# Nanobody mutants against a bacterial nucleotidyl transferase domain

The binder covered a surface of strands, helices and loops on a bacterial polymerase nucleotidyl transferase domain-containing protein, where hydrophobic side chains lay among acidic and basic ones. All structures and effects were computed rather than measured, with each ranking based on a predicted interface.

Target sequence: MNIEELKPQIIERLKFLQPDKIILFGSYAYGTPTKESDIDLFLIKNSNIENIRELKVQAKLKLRDLISKYKIGFDILISSEDFVNSREDYFYKIDILQNGKVIYE

Starting nanobody: EVQLVESGGGVVQPGGSLRLSCAASGFKFYRYDMSWVRQAPGKGPEWVSSIGGNGDKTLYADSVKGRFTISRDNSKNTLYLQMNSLRPEDTALYYCARDFFHFGYGYNPDYFDHSSQGTLVTVSS

In silico complex, binder last:
């Protein structure tokens, strides 16, 4: 499975959420993915983020054909840019902001 | 599969202490803020405390500040709640929840995408 072929397909399916950015992180961005690795996506969404649980469900539903076709999983996080920029944890500062790959903006 | 399994509930007298644990599996624990929520009999859920993914930021409901301490051990994928100076009004079903986005902006249970089934804490003489 080639992540570069998958990126445009992910973007096309997630545009309906009107994200401000989509960031690829984790092993598919800067590590060595295995057969068990999920594709890790962080969606920056600055408006209409009430009911994030529902947004995450909608995102996974839009991706379900890719999940089935490529036998892969997705781990999807959604938050505002202000929230991410306010965090001092290693995860937000390094994994997301420094090392993450913006695939859509 | 995401699983959250809590333990440590029980019956304790007023002024006593309990320590709750919540074992997490099926996800990368350090990436998520975690929360404790309680539900007293006949009442709606009440947020108790939250802790950031690193364990470096904590937030408490006013009703428990100074008595409860939230902590986590990311090497063991475990969340804790140390409850001291317990009062009868602390009687509730306590459950842990994976906090999705809401750390520091007040309580809304729709921001927890997974939660445990709960452990009963009863404070009575």
């Amino acid at each position: 499975m080639n992540i570069e072929e998958l990126k445009p397909q992910i973007i096309e399916r997630l545009k309906f959420l009107q994200p401000d950015k989509i960031i690829l992180f984790g092993s598919y961005a800067y590590g060595t993915p295995t057969k068990e690795s999920d594709i890790d996506l962080f969606l920056i969404k600055n408006s209409n983020i009430e009911n994030i649980r529902e947004l995450k469900v909608q995102a996974k539903l839009k991706l379900r054909d890719l999940i089935s076709k490529y036998k892969i999983g997705f781990d999807i996080l959604i938050s505002s840019e202000d929230f991410v920029n306010s965090r001092e944890d290693y995860f937000y500062k390094i994994d997301i902001l420094q090392n993450g790959k913006v695939i859509y903006e | 599969e995401v699983q959250l399994v809590e333990s440590g509930g029980g019956v304790v007298q007023p002024g006593g202490s309990l320590r709750l644990s919540c074992a997490a599996s099926g996800f990368k624990f350090y990436r998520y803020d975690m929360s404790w929520v309680r539900q007293a009999p006949g009442k709606g859920p009440e947020w108790v405390s939250s802790i950031g993914g690193n364990g470096d930021k904590t937030l408490y409901a006013d009703s428990v500040k100074g008595r409860f301490t939230i902590s986590r051990d990311n090497s063991k994928n475990t969340l804790y709640l140390q409850m001291n100076s317990l009062r009868p009004e602390d009687t509730a079903l306590y459950y842990c929840a994976r906090d999705f986005f809401h750390f520091g902006y007040g309580y809304n249970p729709d921001y927890f995408d997974h939660s445990s089934q709960g452990t009963l804490v009863t404070v009575s003489s």

Numbering is sequential along each chain, not by an antibody scheme, and residues are the binder's unless marked as the target's. Each mutant was made from and compared with the baseline, the best design up to that point.

## 1. Y32Q/N54L

Y32, in CDR1, hydrogen-bonded to target D75 and lay against target L77, while N54, in CDR2, rested on target D89. The mutant ranked far lower and could not be placed reliably. Losing the aromatic ring or putting leucine beside a carboxylate may have been responsible.

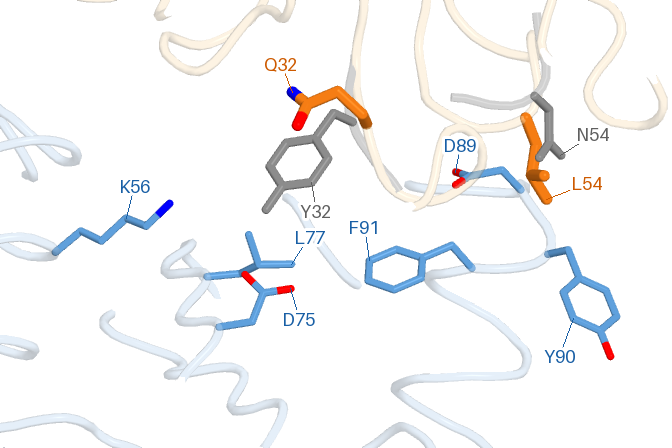
Y32Q and N54L near target D75, L77 and D89, with old side chains gray, new ones orange and target residues blue. In every panel, a dashed line is a polar contact in that particular model; only those that persist from model to model count as bonds in the text.

## 2. F101V/D113Y

In CDR3, F101 grazed target F83 and D113 formed a salt bridge with target K56. A large predicted loss followed, leaving the binding mode uncertain. Tyrosine cannot form that bridge, though valine may also have fitted poorly.

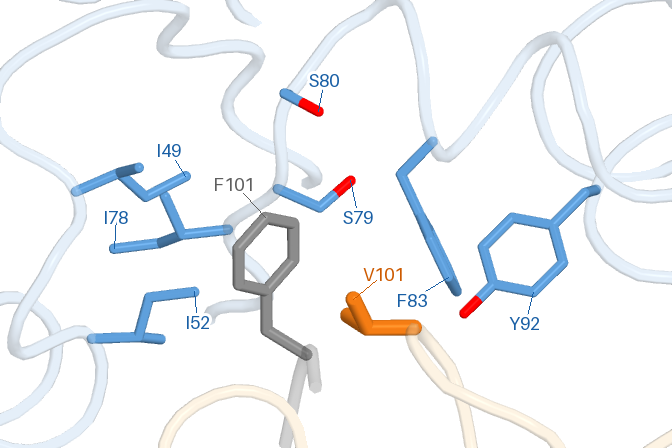
F101V near target I52, S79, F83 and Y92.

## 3. N54G/F100E

N54 contacted target D89, and F100 lay against the target helix bearing I52 and K56. This mutant ranked far higher and became the baseline.

E100 formed a salt bridge with target K56 as D113 lost its own, and G54 only brushed target D89. F101 settled against target L77 and Y92, while Y32 lost its hydrogen bond. The new charge pair or glycine's flexibility may have let the loops seat better.

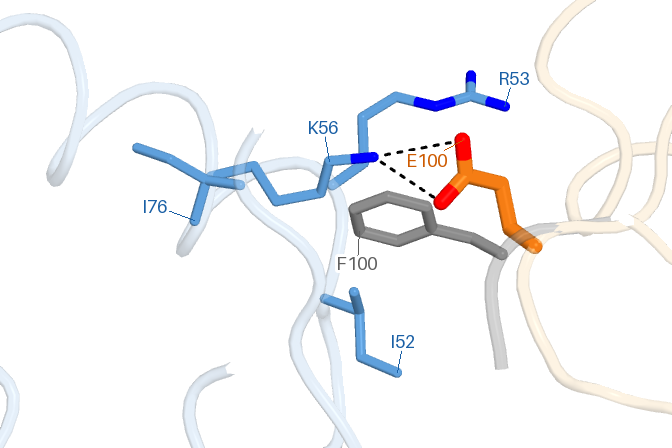
F100E near target I52, R53 and K56.

## 4. R31M/G54F

R31, in CDR1, lay against target F25 and F91 and formed salt bridges with target D40 and D75. G54 skimmed target D89. The pair brought a large predicted loss, with no dependable complex. Methionine lacks arginine's charge, and phenylalanine may have crowded the target loop.

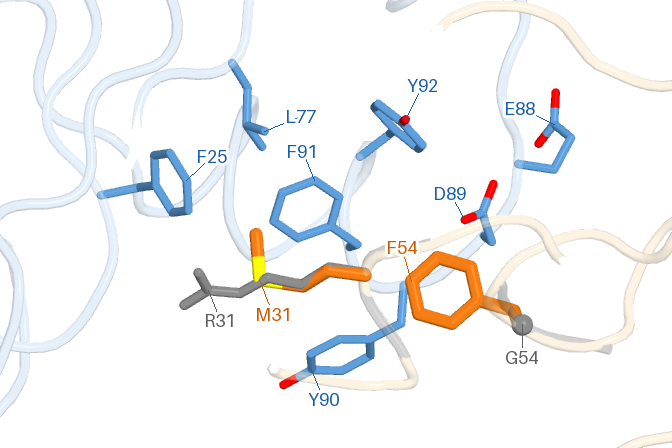
R31M and G54F, overlaid on the baseline pose, near target F25, D89 and F91.

## 5. Y30D/F103L

Y30 rested on target F91 and hydrogen-bonded to target D95, while F103 lightly touched target F83 and R87. The mutant ranked much lower. Its placement was unresolved, but an aspartate would plausibly be repelled by target D95.

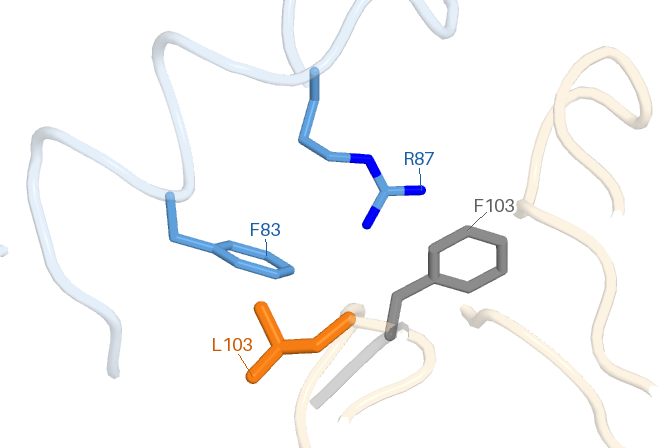
F103L, overlaid on the baseline pose, near target F83 and R87.

## 6. R31F/F101W

R31 paired with target D40 and D75, and F101 sat among target L77, F83 and Y92. The predicted loss was large, and no clear pose emerged. Lost charge at 31 or excess bulk at 101 could explain it.

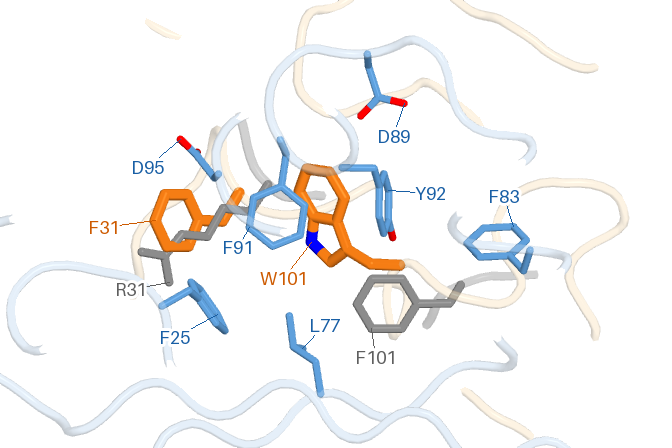
R31F and F101W near target F25, L77, F83, F91 and Y92.

## 7. R31K/F103L

R31 engaged both acidic and aromatic target residues, whereas F103 just reached target F83 and R87. The mutant ranked far lower, without a credible pose. Lysine kept the charge, so arginine's reach and flat guanidinium group may have mattered, as may the ring at 103.

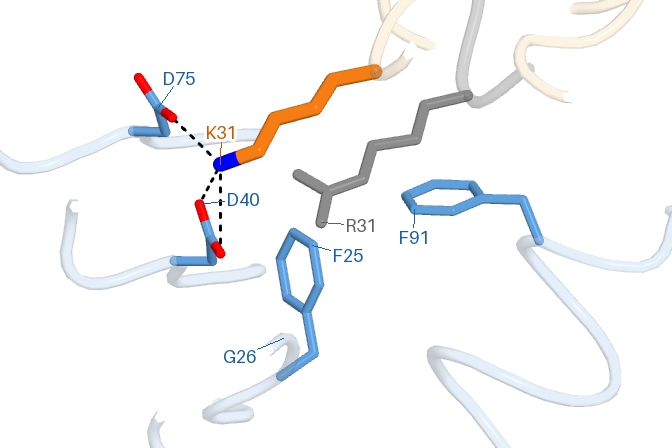
R31K near target F25, D40, D75 and F91.

## 8. Y30F/G53R

Y30 hydrogen-bonded to target D95, and G53 lay at the edge of target R87 and D89. Replacing them gave a large predicted loss and no trustworthy contacts. Phenylalanine lacks tyrosine's hydroxyl, and the new arginine may have clashed with target R87.

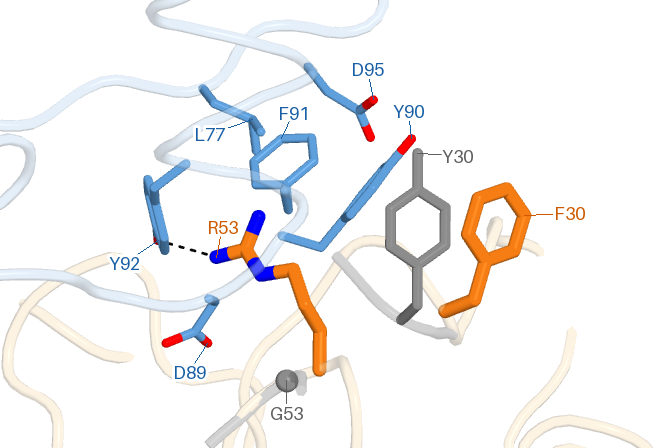
Y30F and G53R near target D89, F91 and D95.

## 9. R31L/D33L

R31 formed salt bridges with target D40 and D75, as D33 did with target R87. This mutant ranked much lower, and its position on the target was uncertain. Stripping complementary charges from CDR1 was the likely cause.

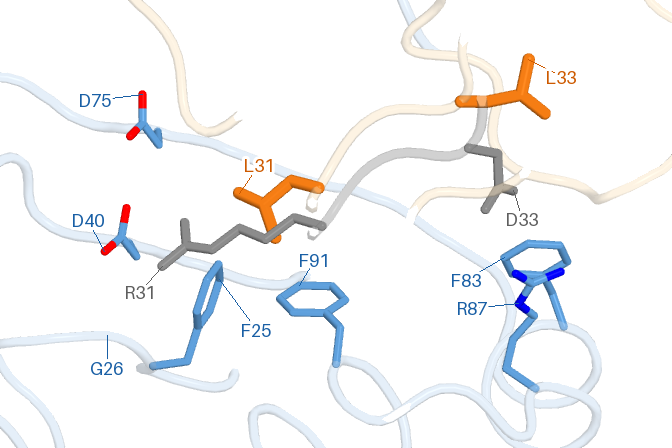
R31L and D33L near target D40, D75 and R87.

## 10. R31K/F101L

R31 bridged target D40 and D75, while F101 covered target L77, F83 and Y92. The result was a large predicted loss with no reliable pose. Lysine may have failed to reproduce arginine's geometry, although this pair alone could not separate the mutations.

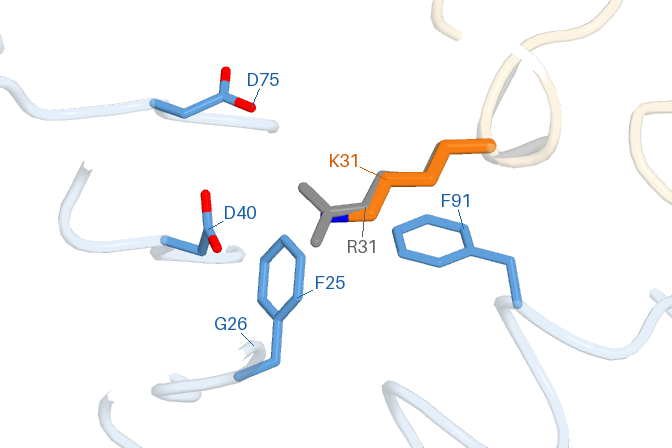
R31K, overlaid on the baseline pose, near target F25, D40, D75 and F91.

## 11. Y30H/F112D

Y30 contacted target F91 and D95, and F112, late in CDR3, made a backbone hydrogen bond to target R53. The mutant ranked far lower and lacked a well-defined interface. Histidine may have been too short to replace tyrosine, or aspartate may have disturbed CDR3.

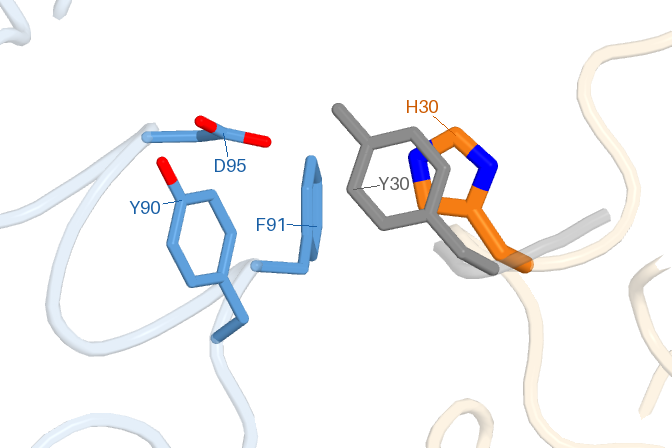
Y30H near target Y90, F91 and D95.

## 12. R31L/G54L

R31 spanned target F25, F91, D40 and D75, and G54 grazed target D89. A large predicted loss resulted, with no settled placement. Missing salt bridges and added bulk in CDR2 were both plausible causes.

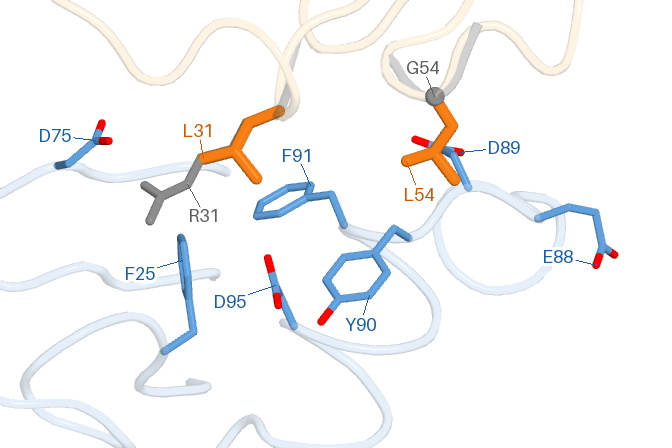
R31L and G54L, overlaid on the baseline pose, near target F25, D75, D89 and F91.

## 13. E100M/F112Y

E100 paired with target K56, and F112 had a backbone hydrogen bond to target R53. The predicted gain was large, and both mutations were carried forward.

M100 lay along target I52, R53 and K56, while Y112 only brushed target R53. F103 closed onto target F83, and D110 gained contact and a hydrogen bond with target N51. Methionine's flexible chain may have suited the hydrocarbon parts of the helix side chains, although its effect was not isolated.

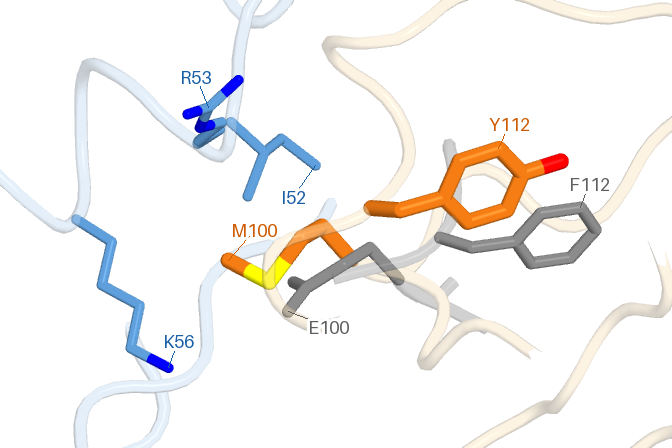
E100M and F112Y near target I52, R53 and K56.

## 14. G52A/F101L

G52, in CDR2, lightly touched target R87, and F101 contacted target L77, S79, F83 and Y92. The mutant ranked higher and became the baseline.

A52 remained peripheral, while L101 exchanged target Y92 for target F42. G54 gained a backbone hydrogen bond to target D89, although D33 and D56 now lay near that like charge. R31 lost its bridge to target D75, M100 its contact with target I52, and D110 its hydrogen bond to target N51.

Leucine may have fitted the hydrophobic patch better, or alanine may have steadied CDR2. The result also pointed to R31K as the likelier problem in mutant 10, though the baselines differed.

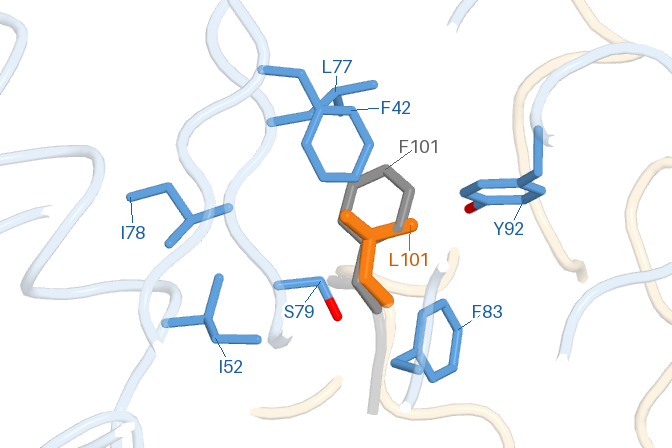
F101L near target F42, L77, S79, F83 and Y92.

## 15. Y32L/P109Q

Y32 rested on target L77, and P109 made a backbone hydrogen bond to target R53. This mutant ranked far lower.

L32 scarcely reached target L77, and Q109 made no consistent contact. The hydrogen bonds of Y30 and G54 disappeared, although R31 regained target D75 and M100 met target I52 and L77. Losing the aromatic ring or proline's rigidity may have shifted the loops.

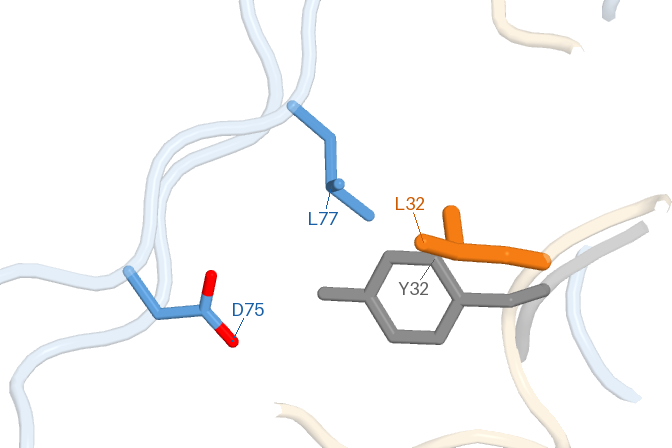
Y32L near target D75 and L77.

## 16. R31L/M100W

R31 contacted target F25, F91 and D40, and M100 lay along target R53 and K56. The mutations produced a large predicted loss and no convincing complex. Leucine could not keep the salt bridge, and tryptophan may have been too bulky against the helix.

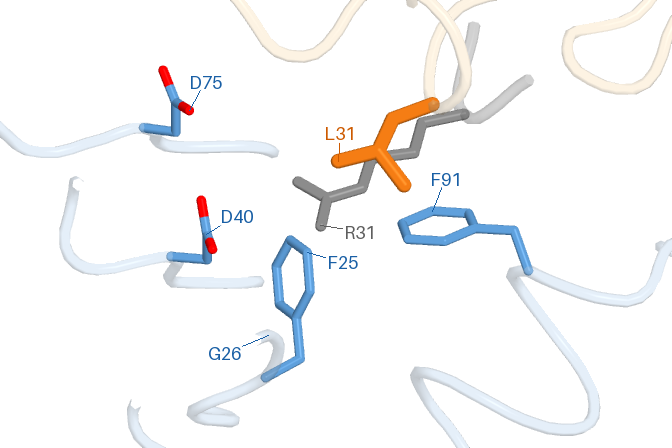
R31L near target F25, D40, D75 and F91.

## 17. R31K/L101I

R31 paired with target D40, while L101 sat against target F42, L77, S79 and F83. The mutant ranked much lower, its pose undetermined. Lysine again appeared a poor substitute, though isoleucine's branching near the backbone may have contributed.

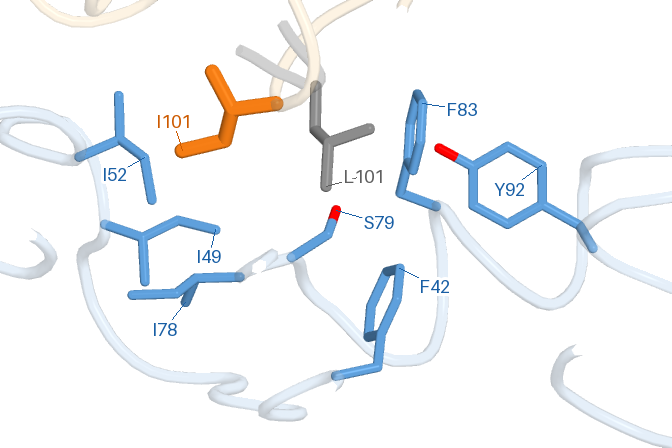
L101I near target F42, S79, F83 and Y92.

## What the target wants from a binder

Mutant 14 was the best design and ranked far higher than the start. It carried G52A/N54G/F100M/F101L/F112Y.

Final sequence: EVQLVESGGGVVQPGGSLRLSCAASGFKFYRYDMSWVRQAPGKGPEWVSSIAGGGDKTLYADSVKGRFTISRDNSKNTLYLQMNSLRPEDTALYYCARDMLHFGYGYNPDYYDHSSQGTLVTVSS

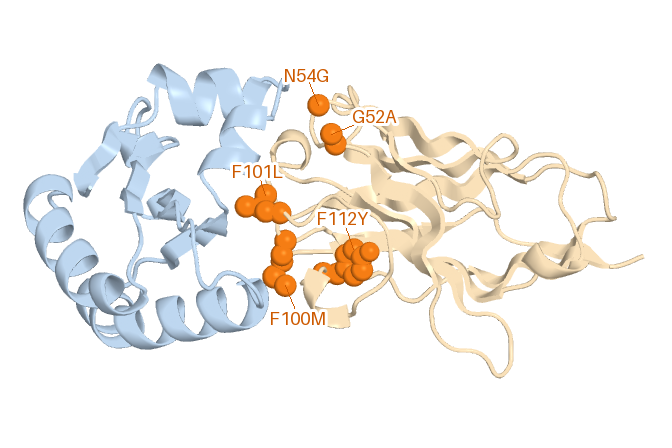
The final complex, with the target pale blue, the binder pale orange and side chains that differ from the start as orange spheres.

The predictions favored a CDR1 built around R31, lying against target F25 and F91 and paired with target D40. Every mutant that replaced it, even with lysine, ranked far lower, although each carried a second mutation. Beside it, the favored designs kept Y30 for target F91 and D95, Y32 for target L77, and an acidic D33 for target R87.

In CDR3, the predictions favored medium-sized hydrophobic side chains: methionine at 100 along target R53 and K56, and leucine at 101 against target F42, L77 and F83, with F103 also covering target F83. Polar contacts completed this side. P109 and Y112 made backbone hydrogen bonds to target R53, and D110 and D113 formed salt bridges with target R53 and K56, respectively.

In CDR2, small residues at 52 to 54 were favored beside target R87 and D89. Bulk at 53 or 54, loss of the CDR1 tyrosines and removal of complementary charge at 31, 33 or 113 all accompanied large predicted losses. These are the changes to avoid, with the caution that all were tested in pairs.